Side-chain replacements in a nanobody directed at a STAS domain

The target is a STAS domain-containing protein from Bacteroidota, possibly one domain of a longer chain: MLEIEEFTKQDKLSLLFSGDLSVANTSEHQQQLLKAASKISHVHVKVANVENMDLSFLQLLFAWAQSMKRSGKNLTFDFLLGQEFERIFDESGFRQVFS

The starting binder is a nanobody (VHH): QVQLQESGGGLVQPGGSLRLSCAASGSILRINFMGWYRQAPGKQREQVATIFGSGSTYYADSVKGRFTISRDNAKNTVYLQMNSLKPEDTAVYYCNALALIRDGDYDLSWGQGTQVTVSS

The site is mostly helical. It includes the hydrophobic target residues L55, F62, I88, F94 and V97, the polar Q59, S92 and Q96, and the acidic E91. The starting nanobody meets it with F33 in CDR1, Y37 in the framework, T50, F52 and S56 in CDR2, and N96, L98, Y106 and L108 in CDR3. Residues are numbered sequentially along each chain, without an antibody numbering scheme.

Every structure and outcome here is a prediction, and none rests on a binding measurement. Each design makes one replacement in the current lead, initially the starting nanobody, and is compared with that lead.

1. N96->R, in CDR3, ranks worse. The asparagine hydrogen-bonds to target Q59, whereas the arginine design has no reliable pose. A long, charged side chain may be hard to accommodate where a short amide fits, and the starting nanobody remains the lead.

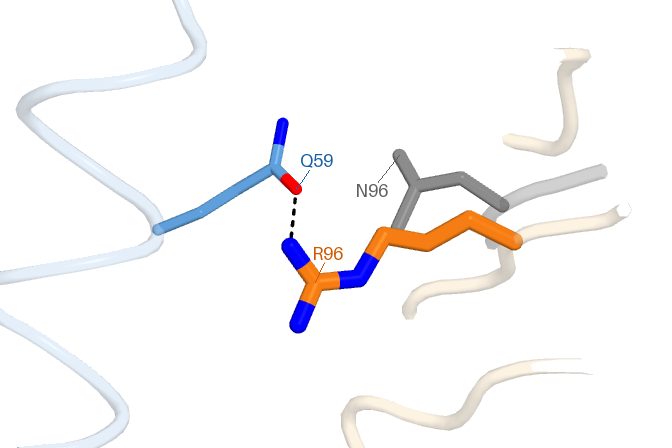
N96->R beside target Q59, with the old side chain in gray, the new one in orange and target residues in blue. Here and below, any dashes link polar atoms that lie close in one sampled model; the text follows the consensus of the predictions, so the two can differ.

2. Y106->W, also in CDR3, leaves the ranking about level. The tyrosine lies against target F62 and V97, and tryptophan keeps both while reaching target Q96. The wider ring brings no evident advantage and is not adopted.

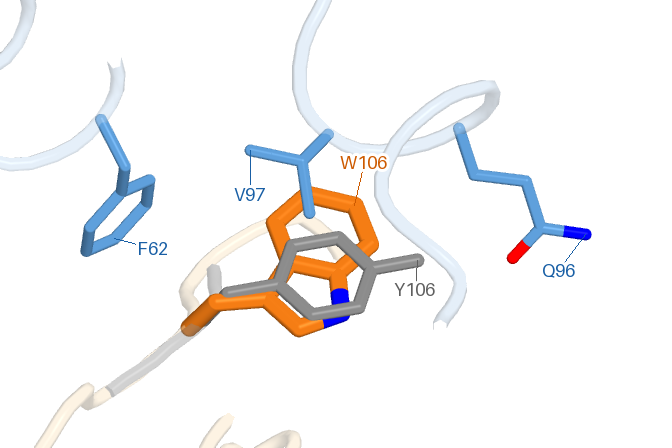
Y106->W with target F62, Q96 and V97.

3. F33->Y, in CDR1, outperforms the lead in silico. Both rings rest against target L55, S92 and F94, but tyrosine turns a packing contact with target Q59 into a hydrogen bond. Satisfying this amide while keeping the aromatic surface probably explains the gain, even though binder T50 loosens its contact with L55. Y33 is carried forward.

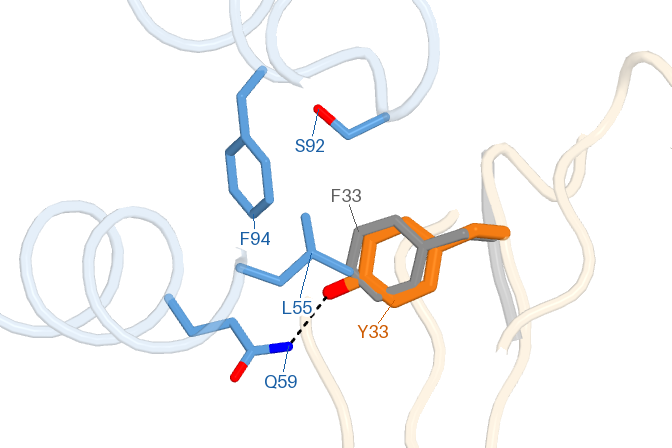
F33->Y among target L55, Q59, S92 and F94.

4. Y58->E, in CDR2, is expected to be a much stronger binder. The tyrosine has no persistent contact with the target, and the glutamate only grazes target I88, so the contacts do not explain a gain of this size. The current lead now carries Y33 and E58.

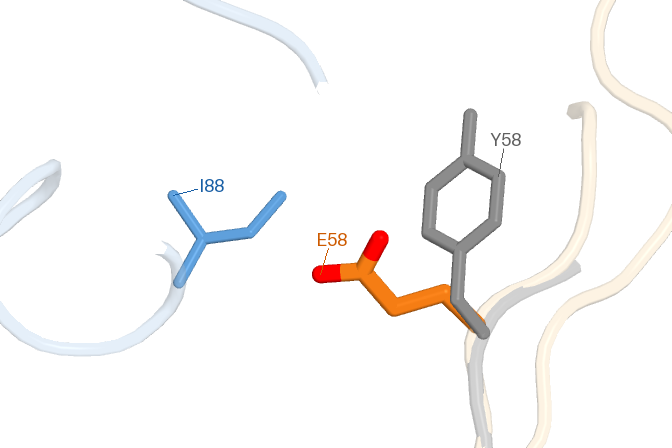
Y58->E near target I88.

5. F52->I, in CDR2, brings a large predicted loss. The phenylalanine covers target L55, E91 and S92, and with isoleucine the complex cannot be placed with confidence. A branched aliphatic chain seems a poor substitute for the flat ring, although both are hydrophobic.

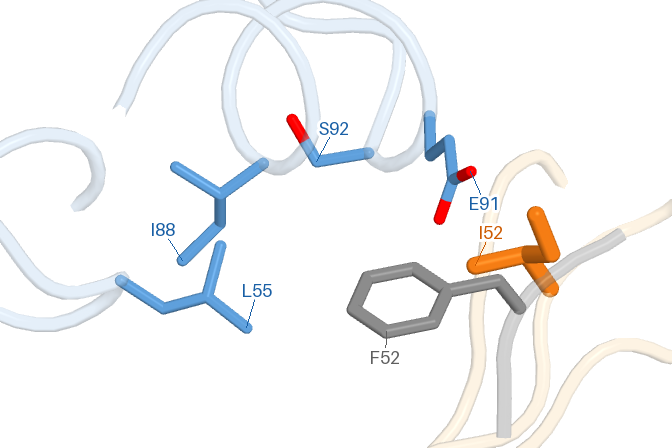
F52->I with target L55, I88, E91 and S92.

6. F52->L also ranks far worse. Leucine stays against target E91 and S92 but no longer reaches L55. Elsewhere, binder N32 meets target G93 and binder E58 forms a salt bridge with target R87. These additions do not rescue the design, which suggests that the ring's reach to L55 matters more.

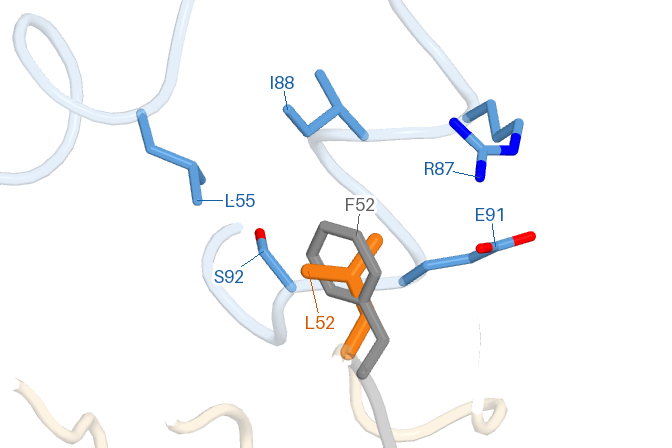
F52->L with target L55, R87, I88, E91 and S92.

7. Y33->K is expected to be a far weaker binder, and it yields no dependable pose. Lysine could in principle donate a hydrogen bond to target Q59, as tyrosine does. However, it lacks a ring and would bring a charge close to target L55 and F94, which is probably costly.

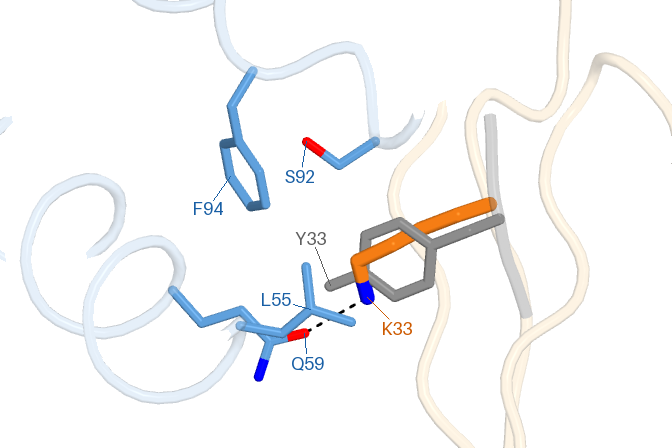
Y33->K among target L55, Q59, S92 and F94.

8. Y33->S underperforms by a wide margin in silico, again without a trustworthy pose. Serine keeps a hydroxyl but has neither the reach of tyrosine nor its surface for target L55 and F94. Together, the variants at position 33 suggest that the ring is the main requirement and its hydroxyl a refinement. Y33 stays.

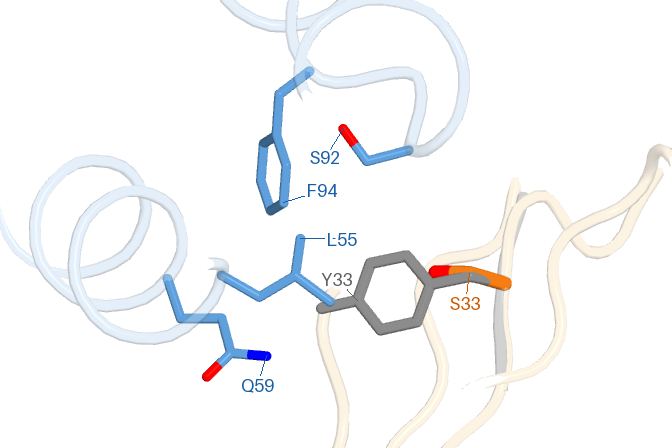
Y33->S, with the variant laid onto the earlier design's pose, beside target L55, Q59, S92 and F94.

9. Y106->W, now made in the lead carrying Y33 and E58, ranks far worse. Here tyrosine already contacts target F62, Q96 and V97, and tryptophan touches the same residues, so the contacts leave the loss unexplained. The contrast with design 2 shows that a replacement tolerated in one background need not be tolerated in another.

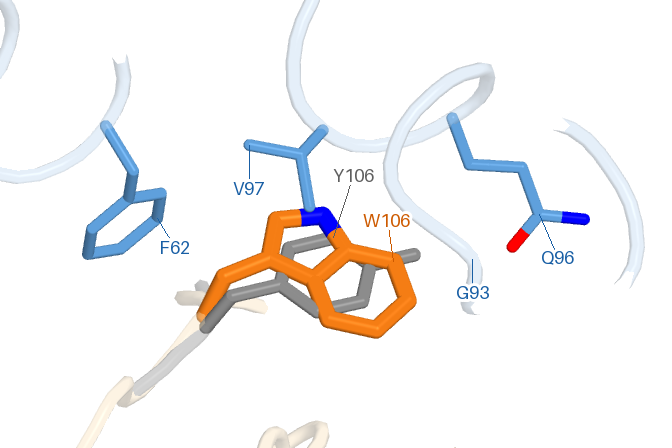
Y106->W with target F62, G93, Q96 and V97.

10. T50->A, in CDR2, gives a predicted loss. The threonine only brushes target L55, and alanine has no lasting target contact. Even this light touch may be useful, or threonine may support the neighbouring binder side chains. T50 is kept.

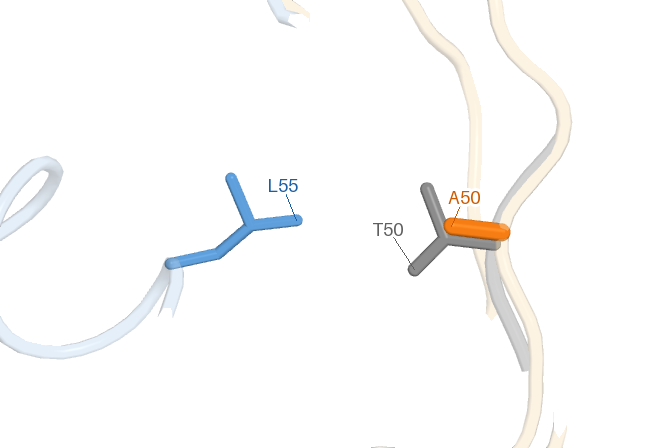
T50->A near target L55.

11. With F52->S, the design is expected to bind much more weakly. The phenylalanine's packing against target L55, E91 and S92 gives way to an uncertain pose. A small polar side chain presumably leaves this surface uncovered, in keeping with the earlier losses on removing the ring.

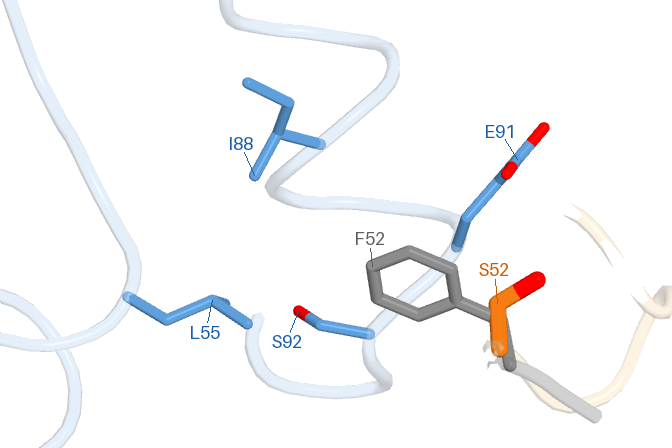
F52->S with target L55, I88, E91 and S92.

12. Y106->G underperforms in silico. Without a side chain, the position keeps only faint contact with target F62 and V97, along with Q66, and loses Q96. Binder N32 and L98 both gain contact with target G93, but this apparently does not make up for the missing ring.

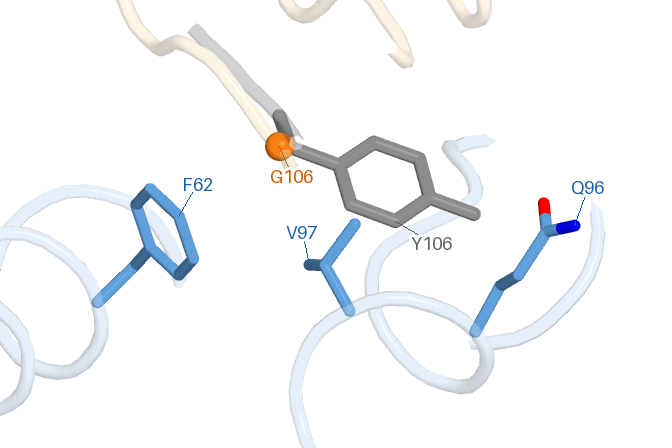
Y106->G with target F62, Q96 and V97.

13. N96->T makes no appreciable difference to the ranking. The hydrogen bond to target Q59 dwindles to a slight touch, so that bond appears dispensable, perhaps because binder Y33 and Y37 also bond to Q59 in the lead. Set beside design 1, this suggests that a compact, neutral side chain matters more than the bond itself. The lead retains N96.

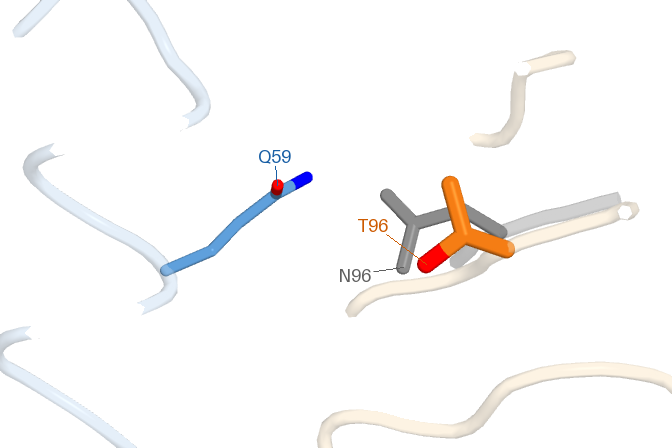
N96->T beside target Q59.

14. L98->W, in CDR3, produces a large predicted loss. Leucine sits against target F94, while the tryptophan design settles into no credible pose. The space beside F94 probably suits a medium-sized hydrophobic group and cannot take the much bulkier indole.

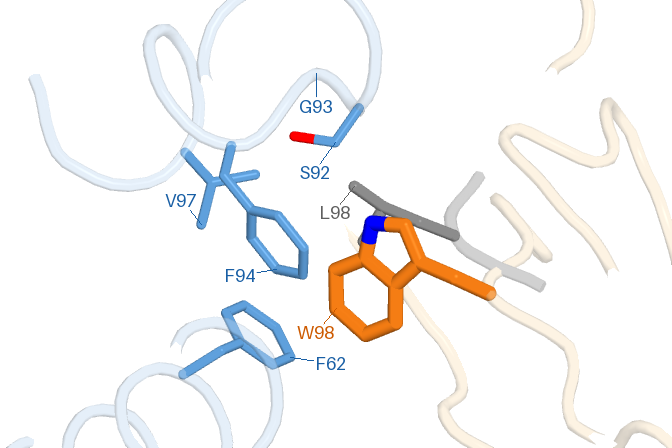
L98->W with target F62, S92, G93, F94 and V97.

15. F52->M ranks far below the lead. Like leucine, methionine keeps target E91 and S92 but loses L55, and binder S54 also gives up its hydrogen bond to E91. Even a long, flexible hydrophobic chain seems unable to reproduce the ring's fit, so F52 remains.

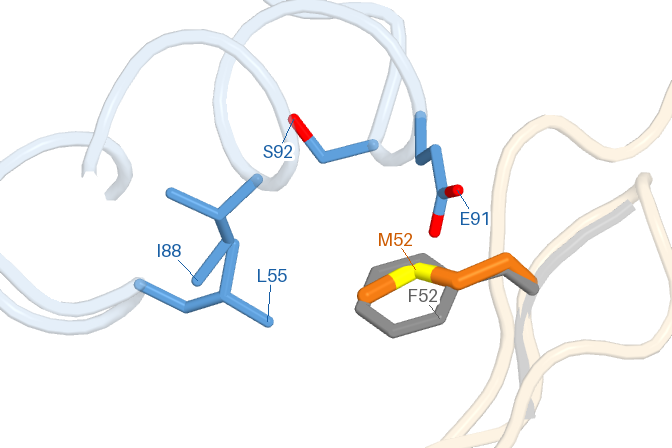
F52->M with target L55, I88, E91 and S92.

16. Y106->R is expected to be a weaker binder. Arginine holds on to target V97 but loses F62 and Q96. Its narrow chain and charged tip are probably less suited than tyrosine to this largely hydrophobic patch.

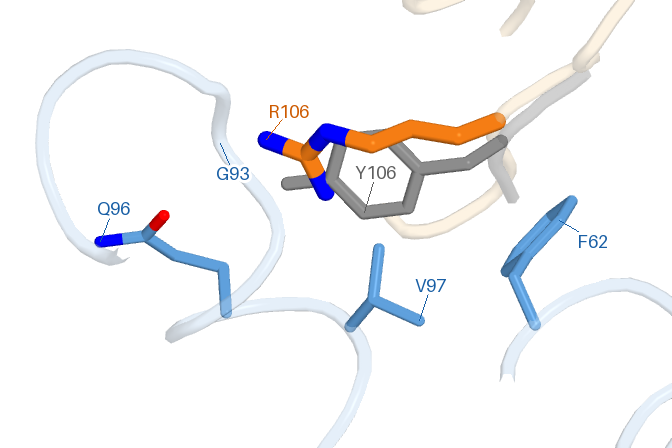
Y106->R with target F62, G93, Q96 and V97.

17. S56->N, in CDR2, performs much like the lead in silico. Serine and asparagine each hydrogen-bond to target E91, so either small donor seems adequate for the carboxylate. With no gain, S56 is retained.

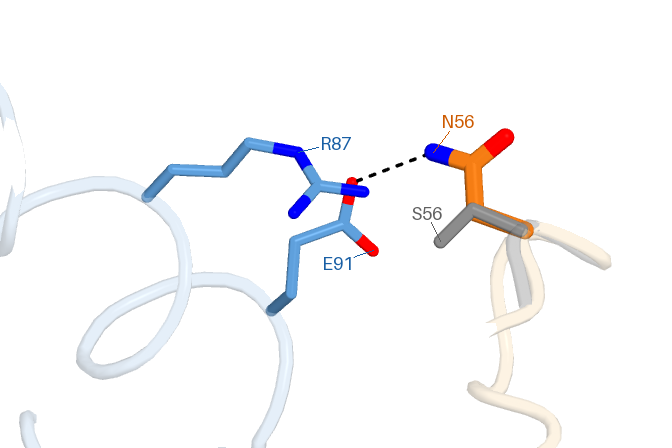
S56->N with target R87 and E91.

18. For S54->R, also in CDR2, the ranking is essentially unchanged. The serine's hydrogen bond to target E91 disappears, and the arginine forms no stable contact despite its complementary charge. The bond appears expendable, possibly because binder S56 also serves E91. The replacement is not adopted.

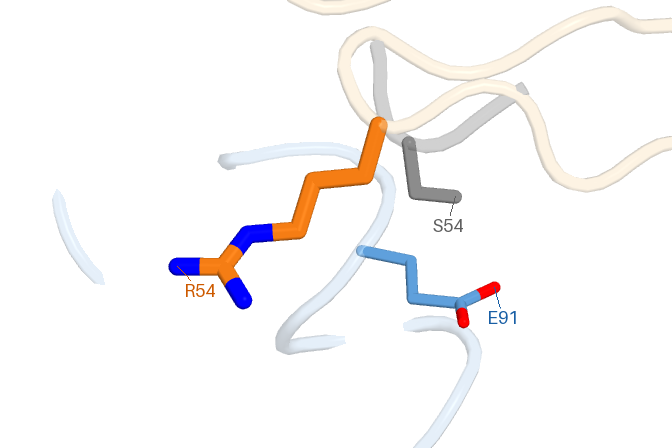
S54->R near target E91.

19. Y106->L underperforms heavily in silico. Leucine keeps target F62 but loses Q96 and V97, and binder Y37 loses its hydrogen bond to target Q59. New contacts appear elsewhere: binder N32 bonds to the backbone of target S92, binder Q44 meets target A24, and binder E58 pairs with target R87. This may reflect a shifted, less favorable fit, although the contacts do not make clear why leucine costs more than glycine.

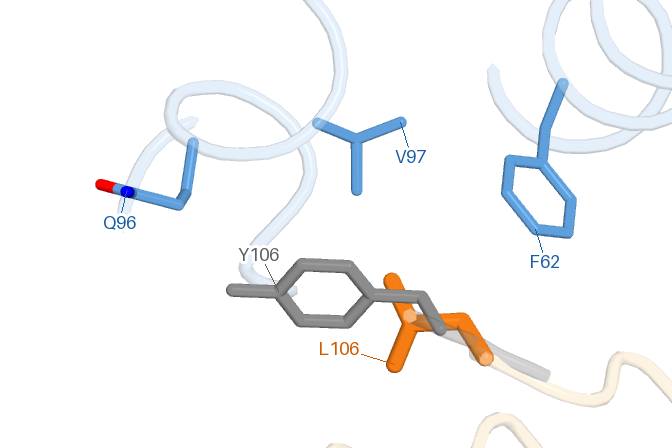
Y106->L with target F62, Q96 and V97.

The best design overall is design 4, which combines F33->Y and Y58->E. It ranks far better than the starting nanobody, and its interface is predicted with confidence. Its sequence is: QVQLQESGGGLVQPGGSLRLSCAASGSILRINYMGWYRQAPGKQREQVATIFGSGSTEYADSVKGRFTISRDNAKNTVYLQMNSLKPEDTAVYYCNALALIRDGDYDLSWGQGTQVTVSS

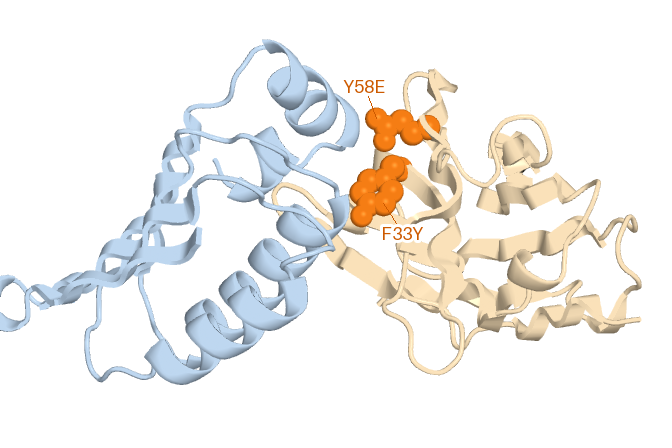
The whole final complex, with the target in pale blue, the binder in pale orange and the side chains that differ from the start as orange spheres.

For this target, the predictions favor an interface carried by aromatic side chains at binder positions 33, 52 and 106. Position 33 does best with tyrosine, which covers target L55, S92 and F94 while hydrogen-bonding to Q59. Position 52 calls for phenylalanine across target L55, E91 and S92, and position 106 for tyrosine across target F62, Q96 and V97. Around them, the predictions favor leucine at 98, threonine at 50 and glutamate at 58. The benefit of that glutamate is large but unexplained, since its salt bridge to target R87 appears only in designs that rank far worse.

The polar contacts are more forgiving. Binder position 96 accepts asparagine or threonine, position 56 accepts serine or asparagine, and position 54 can lose its bond to target E91 without evident cost. Binder Y37, Q44 and L108 also contribute, through hydrogen bonds to target Q59 and the V23 backbone and through packing against Q59 and F62, respectively, but they remain untested. The predictions disfavor exchanging the aromatic rings for aliphatic, small or positively charged residues, placing arginine at 96, and enlarging position 98 or, in the final background, position 106 to tryptophan.